Side chains at the interface of a minibinder and a thioesterase

The starting design is a 75-residue minibinder that lays its fourth strand along a strand of its target, a thioesterase from an unclassified Bacteroidota bacterium (possibly one domain of the protein). All structures and binding outcomes here are computed predictions, with no experimental measurement behind them.

Target: MNRKITLDLFNHSIPVQIRFNDLDLMGHVNNTEYINYFGVGRLHYFNLVFENIIDWKNYGVVLVNTCVDYIKPIYLNDTITVFSRTSRIGTKSFEMEQGIFNQKNELNSINKSVIVCYDFFKNISIETPQVWKEKLQKFERNSL

Starting design: QLYPPRNRRLLARVRTRSGGWRRTYELFLVRNPAGEERHLLTIDAFHPARNRHELDQFPATAENVAEVLRLAAAQ

The two are predicted to dock like this:
């Protein structure tokens, strides 16, 4: 597996709390919890980048695909941070890359996602609004 | 998120194993923001040897619905 995610690619991060109930019987965080950690980071990223410009009642984004690679186990005593960035802007979609890093800056997991811009009333994908593209490009200009 | 878990009603589930992948297909009934009922198909695929998940979700077509229901009835 090729991994191309390094800390210097990211302008966004958020620490995420590990809870006792996240652990499996081996004392490692269950793989399913990584997906939740990435989700917390992704939501925070959207709120930071888009603020109040999205009319969530009518429009938004749909996570249509996500791939998670589990690289290094997370233990209860670890301190983890989720890093998030937009890696590509398409016509009706954008792609995100996320990494979970521990307190030693070791990579625990990689997540790559495809996110589609969506009209909830018509149940169809839409072109990414220009103002959304501008916010993403401005936030990510050193990584795109 | 489109259709958070609390707003989904499970209609069918199918599990398959092929090529090292463990796949779970779930067909849900959901409501869009306009209150209209829609079908959502989710696919959770895990490859133990690669230690990798692939997750897809999308509005199900009539063909998707028919296929998932056929496979579920066969299990």
């Amino acid at each position: 597996m090729n991994r191309k995610i390094t800390l210097d690619l990211f302008n966004h991060s958020i620490p995420v709390q590990i809870r006792f109930n996240d652990l499996d019987l081996m004392g490692h965080v269950n793989n399913t919890e990584y997906i939740n950690y990435f989700g917390v980071g992704r939501l925070h990223y959207f709120n930071l980048v888009f603020e109040n410009i999205i009319d969530w009642k009518n429009y938004g984004v749909v996570l249509v695909n996500t791939c998670v690679d589990y690289i290094k186990p997370i233990y209860l005593n670890d301190t983890i941070t989720v890093f998030s960035r937009t890696s590509r802007i398409g016509t009706k979609s954008f792609e995100m890359e996320q990494g979970i890093f521990n307190q030693k800056n070791e990579l625990n997991s990689i997540n790559k996602s495809v996110i589609v811009c969506y009209d909830f009333f018509k149940n169809i994908s839409i072109e990414t609004p220009q103002v959304w593209k501008e916010k993403l490009q401005k936030f990510e200009r050193n990584s795109l | 998120q489109l259709y958070p878990p609390r707003n989904r009603r499970l209609l069918a589930r199918v599990r398959t194993r092929s090529g090292g992948w463990r796949r779970t297909y779930e067909l849900f009934l959901v409501r869009n923001p306009a209150g209209e009922e829609r079908h959502l198909l989710t696919i959770d695929a895990f490859h133990p040897a690669r230690n990798r998940h692939e997750l897809d979700q999308f509005p199900a077509t009539a063909e998707n619905v028919a296929e998932v229901l056929r496979l579920a009835a066969a299990q």

Binder residues Asn51, His53, Leu55 and Gln57 form backbone hydrogen bonds with target Tyr70, Val68, Thr66 and Val64, respectively. Between them, binder Arg52 makes a salt bridge to target Asp69, Glu54 rests on target Cys67, and Asp56 hydrogen-bonds to target Asn65. At a second patch, binder Leu2, Asn32, Pro33, Ala34 and Arg38 meet the target loop around Phe120 to Asn123. Each variant is made from, and compared with, the baseline: the best design so far, initially this one.

Q: Is P33A+L55I predicted to be a gain-of-affinity change?

A: Yes, predicted affinity improves. In the binder's loop, Ala33 touches target Phe121 where proline touched Phe120. On the strand, Ile55 keeps the backbone bond and packing with target Thr66 but loses leucine's contact with target Ile35. The contacts show no obvious gain, though beta-branched residues such as isoleucine favour strands and might steady the pairing. Both replacements enter the baseline.

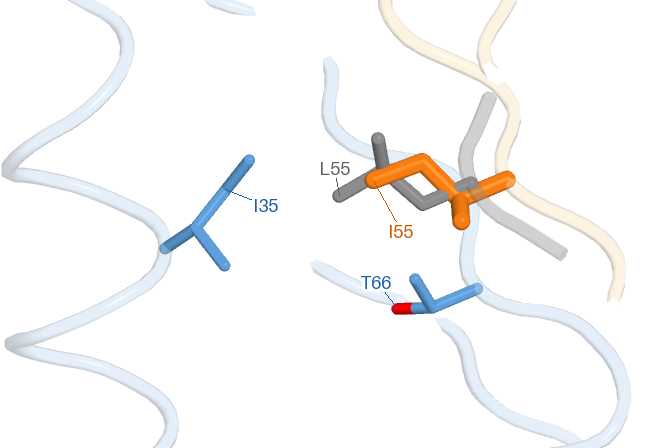
L55I near target Ile35 and Thr66, with the old side chain gray, the new one orange and target residues blue. Each close-up shows one of several predicted models, with close polar atoms joined by dashes; the text follows the consensus of the predictions, so the two can differ.

Q: Would P4D+I55Y be expected to bind less well than the baseline?

A: Yes, far less well, and no reliable bound arrangement emerges. Binder Pro4 is a loop residue with no steady target contact, whereas Ile55 lies against target Thr66 in the middle of the paired strand. Tyrosine may be too bulky there, although an effect of Asp4 cannot be excluded. The baseline stands.

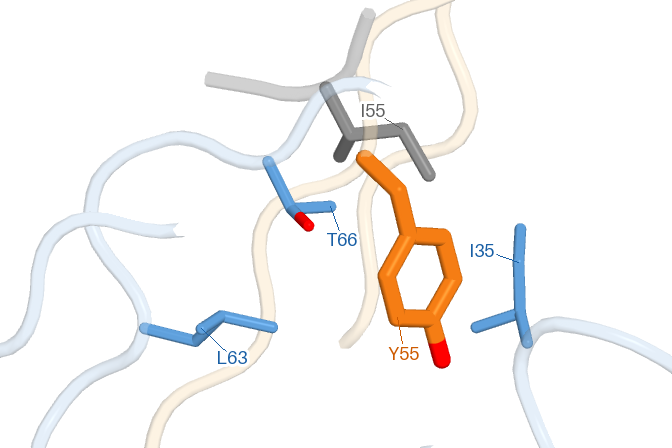
I55Y with target Ile35, Leu63 and Thr66.

Q: Which is predicted to bind more tightly, H53F or the baseline?

A: The baseline, by a wide margin; the variant cannot be placed on the target with confidence. Binder His53 pairs with the backbone of target Val68, and both packs against and hydrogen-bonds to target Tyr70. Phenylalanine is larger and has no polar ring atoms. This result alone cannot say which difference matters, and histidine stays.

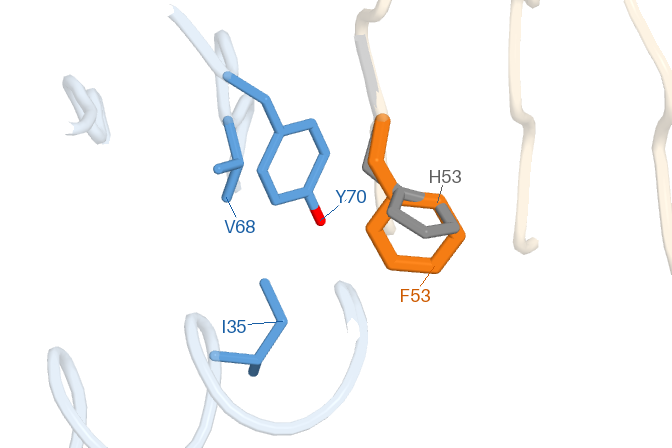
H53F with target Ile35, Val68 and Tyr70.

Q: With D56W, does the modelled binder become less sticky toward the target?

A: No, it is predicted to become stickier. Binder Trp56 packs on target Asn65, to which aspartate had hydrogen-bonded. Binder Ile55 adds a backbone hydrogen bond to the same residue, while Arg52 and Gln57 lose packing on target Cys67 and Leu63, respectively. A broad ring covering the target strand seems worth more than a small charged group, which is costly to strip of water. Trp56 is carried forward.

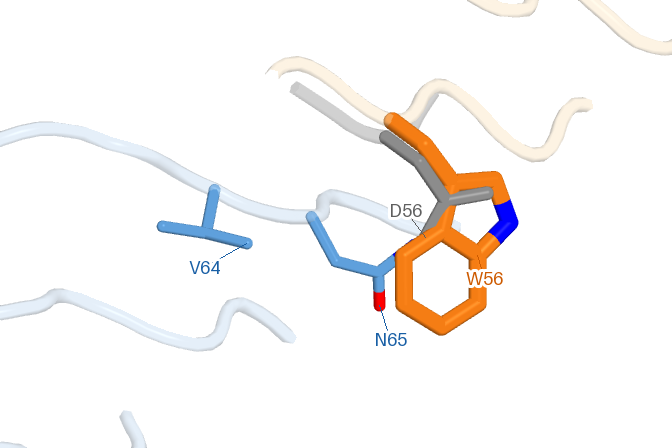
D56W beside target Val64 and Asn65.

Q: Is predicted complex formation favoured or disfavoured by A33L+N51Y+R52K?

A: Strongly disfavoured. Binder Tyr51 keeps the backbone pairing with target Tyr70 but loses asparagine's additional hydrogen bond and packing there. Lys52 preserves the salt bridge to target Asp69 without arginine's packing against it. Leu33 reaches target Lys57, whereas alanine only grazed Phe120. The thinner contact at this end of the strand plausibly explains the loss, but the replacements cannot be judged separately, and none is kept.

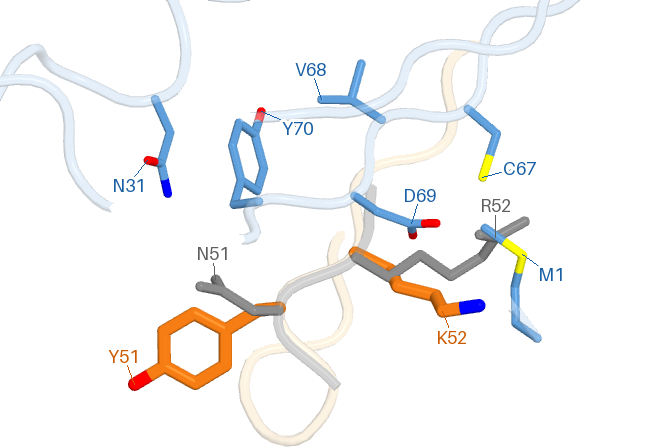
N51Y+R52K with target Met1, Asn31 and Cys67 through Tyr70.

Q: What does A33P+H39Y+E54D do to predicted affinity?

A: It raises it. Restoring binder Pro33 restores packing on target Phe120. Asp54, shorter than glutamate, trades packing on target Cys67 for a hydrogen bond to Asn65. Binder Arg52 regains target Cys67, and Trp56 now also covers target Val64. Position 39, on the binder's third strand, has no steady target contact as histidine or tyrosine. The credit cannot be divided, and all three join the baseline.

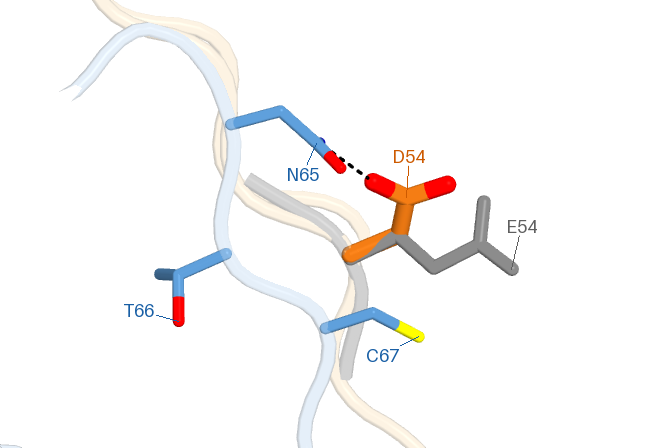
E54D with target Asn65, Thr66 and Cys67.

Q: Is D54A+Q57F a predicted gain in affinity?

A: No, it sharply reduces predicted affinity. Binder Ala54 cannot hydrogen-bond to target Asn65 and only brushes Thr66 and Cys67. Phe57 keeps the backbone pairing with target Val64 and packs on Leu63 and Val64, but gives up glutamine's hydrogen bond to the Leu63 backbone. Contacts at the binder's N-terminus also shift. Added hydrophobic contact apparently fails to repay the lost polar bonds, so the baseline stays.

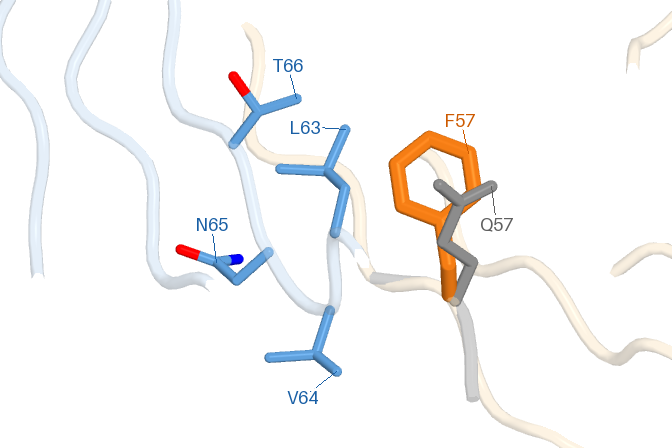
Q57F with target Leu63 through Thr66.

Q: Would A34G+Q57R bind less well than the baseline in the model?

A: Yes, much less well, with no dependable pose. Glycine removes the methyl group that binder Ala34 sets on target Phe121 and may loosen the loop. Arginine puts a longer, charged side chain where binder Gln57 bonds to the backbone of target Leu63. Either could be responsible, and neither is retained.

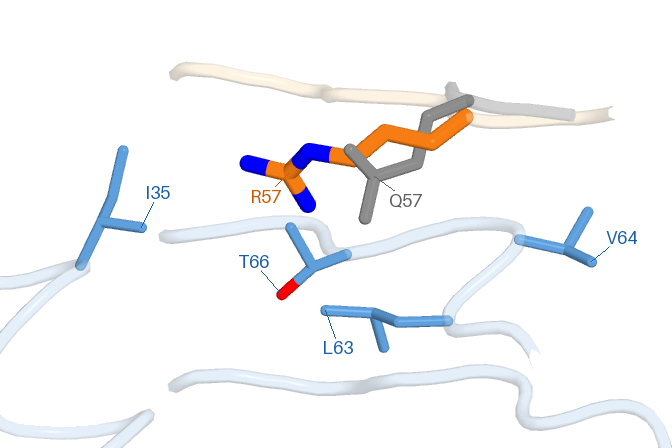
Q57R laid onto the earlier design's pose, with target Ile35, Leu63, Val64 and Thr66.

Q: Between R52P and the baseline, which has the tighter predicted binding?

A: The baseline, by far; the variant finds no convincing position on the target. Proline forfeits the salt bridge from binder Arg52 to target Asp69, along with packing on Cys67 and Asp69. It also lacks a backbone NH and fits poorly in strands, so it probably disturbs the neighbouring pairing too. Arg52 remains.

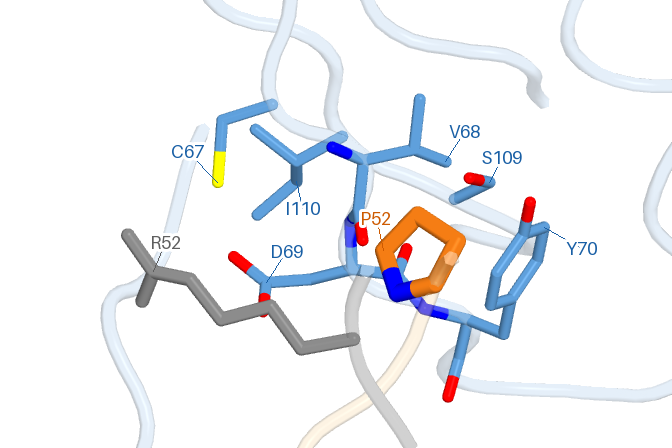
R52P laid onto the earlier design's pose, with target Cys67 through Tyr70, Ser109 and Ile110.

Q: Does I55L+P59A make the binder less sticky in the prediction?

A: Yes, predicted stickiness falls. Binder Leu55 makes the same contacts as isoleucine does in this baseline, including packing on target Ile35 and Thr66. Ala59, farther along the strand, loses proline's light touch on target Val62 and Tyr118, and N-terminal contacts rearrange. These small differences explain little, though isoleucine and proline may both hold the backbone in a more useful shape. The baseline is unchanged.

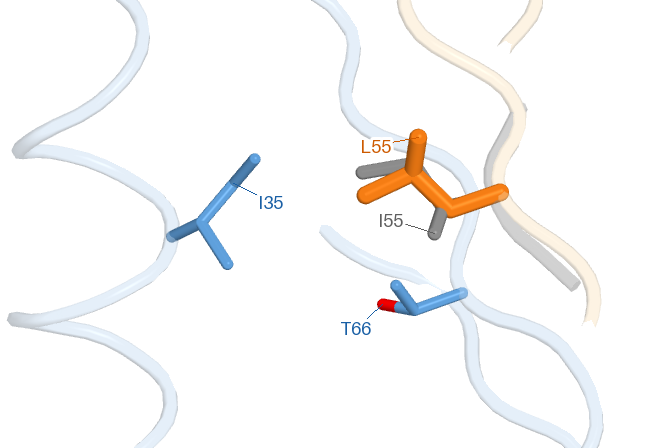
I55L with target Ile35 and Thr66.

Q: Does the model favour or disfavour complex formation with E36R+R38I?

A: It favours it. On the binder's third strand, Glu36 had no steady target contact; Arg36 hydrogen-bonds to the backbone of target Phe121 and Lys122 and packs on Asn123. Ile38 largely gives up the old arginine's contact with Asn123. Binder Leu2 also gains target Phe120, and Asp54 gains target Cys67. Arginine's long reach and hydrogen-bond donors suit a loop's exposed carbonyls, making position 36 a likely but unisolated contributor. Both replacements are carried forward.

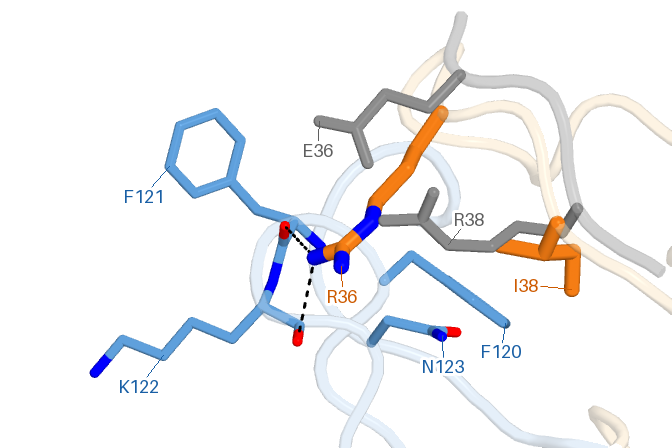
E36R+R38I with target Phe120 through Asn123.

Q: How does H53F+W56F affect predicted affinity?

A: It lowers it. Binder Phe53 keeps the backbone pairing with target Val68 and packs on Tyr70, but without histidine's hydrogen bond. Phe56 still covers target Asn65 but lacks tryptophan's contact with Val64. Phe53 can thus be accommodated in this background, unlike the earlier one, yet it again belongs to a poorer design. Neither replacement is kept.

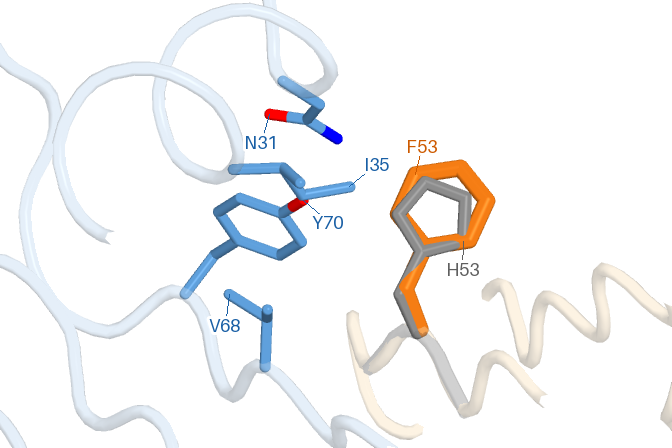
H53F with target Asn31, Ile35, Val68 and Tyr70.

Q: Should N32Q+R52D+Q57L count as a gain-of-affinity change in the model?

A: No, predicted affinity drops steeply and the bound arrangement becomes uncertain. Asp52 would face target Asp69 with a like charge in place of a salt bridge. Leu57 has no side-chain donor for the target Leu63 backbone, and Gln32 lengthens the binder residue that bonds to the target Phe120 backbone. Any of these could contribute, and the baseline stands.

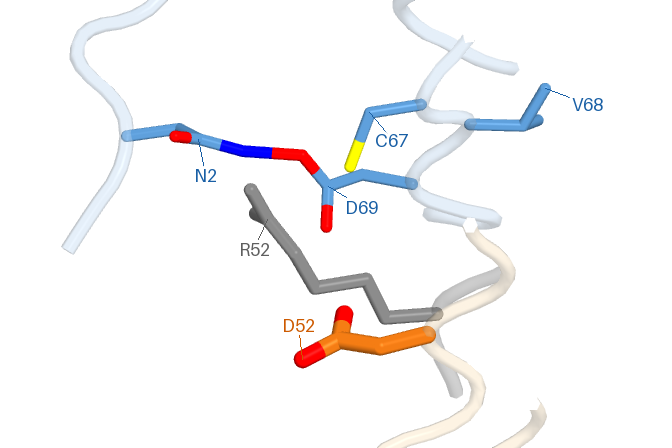
R52D laid onto the earlier design's pose, with target Asn2, Cys67, Val68 and Asp69.

Q: Is H53V expected to bind less well than the baseline?

A: No, it is predicted to bind about as well. Binder Val53 retains the backbone pairing with target Val68 and packing on Tyr70. The hydrogen bond to Tyr70 disappears, as does binder Leu2's contact with target Phe120. That bond is therefore dispensable here, at least with a compact, strand-favouring substitute, which suggests that phenylalanine's trouble lies partly in its size or shape. With no gain, His53 stays.

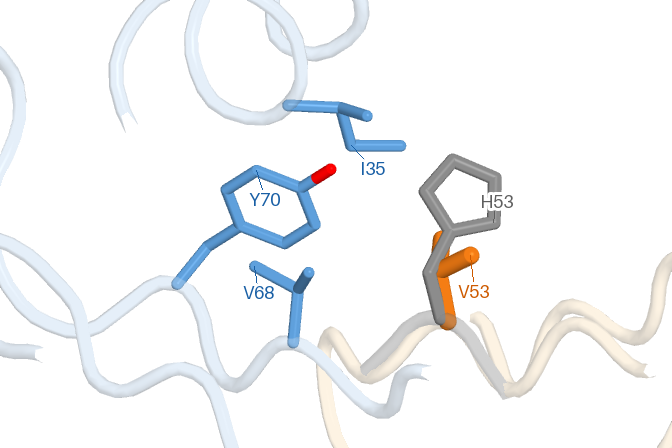
H53V with target Ile35, Val68 and Tyr70.

Q: Compare R36W+I55L with the baseline: which is modelled as binding more tightly?

A: The baseline. Binder Trp36 merely skims target Phe121, losing arginine's backbone hydrogen bonds and its packing on Asn123. Binder Asn32 and Leu2 also lose a hydrogen bond and packing, respectively, at target Phe120. Leu55 keeps the strand bonds and adds contact with target Ile35. The weakened hold on the loop is a plausible cause, though leucine may share the blame. Both replacements are dropped.

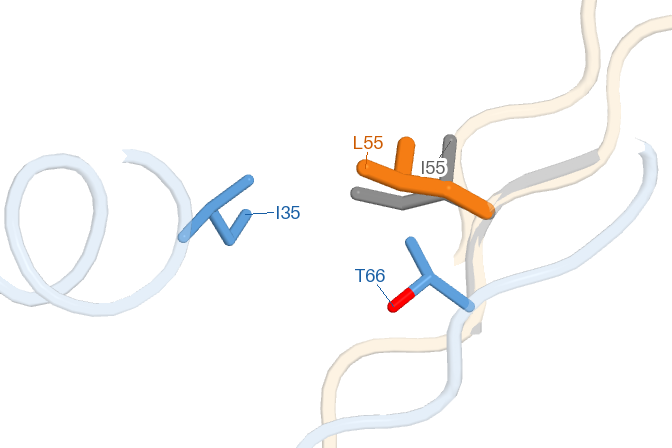
I55L beside target Ile35 and Thr66.

Q: With R36E+H53R+Q57R, is the binder predicted to be less sticky?

A: Yes, far less sticky, and no trustworthy complex forms in the model. Binder Glu36 cannot donate arginine's hydrogen bonds to the target loop, although earlier baselines docked with glutamate there. That points toward binder Arg53 and Arg57, long charged side chains that may fit badly by target Tyr70 and Leu63. Their effects are not separated, and the baseline holds.

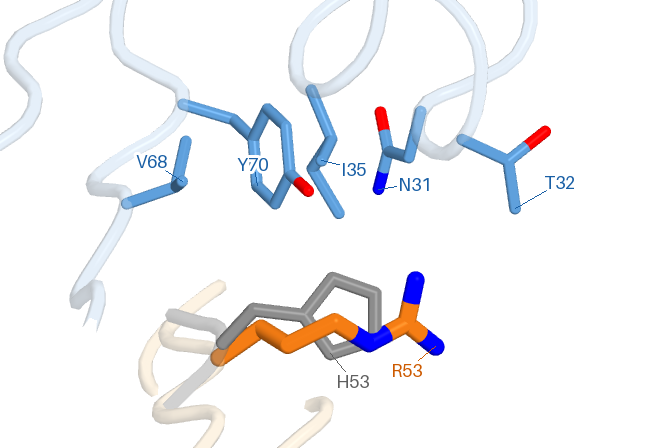
H53R laid onto the earlier design's pose, with target Asn31, Thr32, Ile35, Val68 and Tyr70.

Q: Does W56H favour or disfavour the predicted complex?

A: It disfavours it. Binder His56 packs on target Asn65 and adds a hydrogen bond to it, but loses Val64. Binder Asp54 and Pro59 also lose packing on target Cys67 and Tyr118, respectively. As with aspartate, a hydrogen bond to Asn65 seems a poor substitute for tryptophan's broad surface. Trp56 is retained.

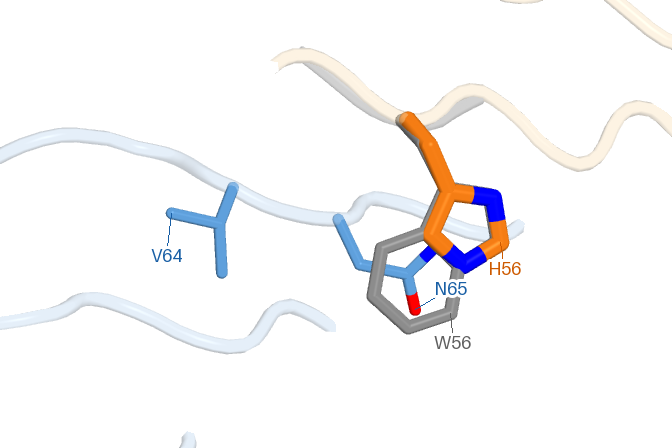
W56H with target Val64 and Asn65.

The best design overall is the baseline reached with E36R+R38I. It differs from the start by E36R+R38I+H39Y+E54D+L55I+D56W, has a confidently modelled interface, and is predicted to bind far better.

Final design: QLYPPRNRRLLARVRTRSGGWRRTYELFLVRNPAGREIYLLTIDAFHPARNRHDIWQFPATAENVAEVLRLAAAQ

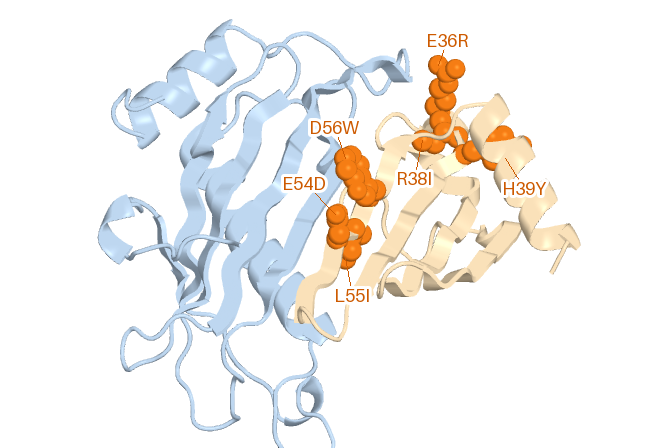
The whole final complex, with the target pale blue, the binder pale orange and side chains that differ from the start as orange spheres.

For this target, the predictions favour a binder strand, residues 51 to 57, paired with target Val64 to Tyr70. The clearest side-chain preferences are tryptophan at binder position 56, covering target Val64 and Asn65; arginine at 52, facing target Asp69; and histidine or valine at 53, against target Tyr70. Evidence from combined replacements also supports Asn51, Asp54 and Gln57 for their short polar contacts, and beta-branched Ile55. At the second patch, it supports Arg36 bonding to the target loop backbone, with Asn32, Pro33 and Ala34 nestled against target Phe120 and Phe121.

The predictions argue against proline at binder position 52, phenylalanine at 53 and histidine at 56. With less certainty, they also discourage a negative charge at 52, arginine at 53, tyrosine at 51 or 55, tryptophan at 36, and exchanging Gln57 for a hydrophobic or positively charged residue.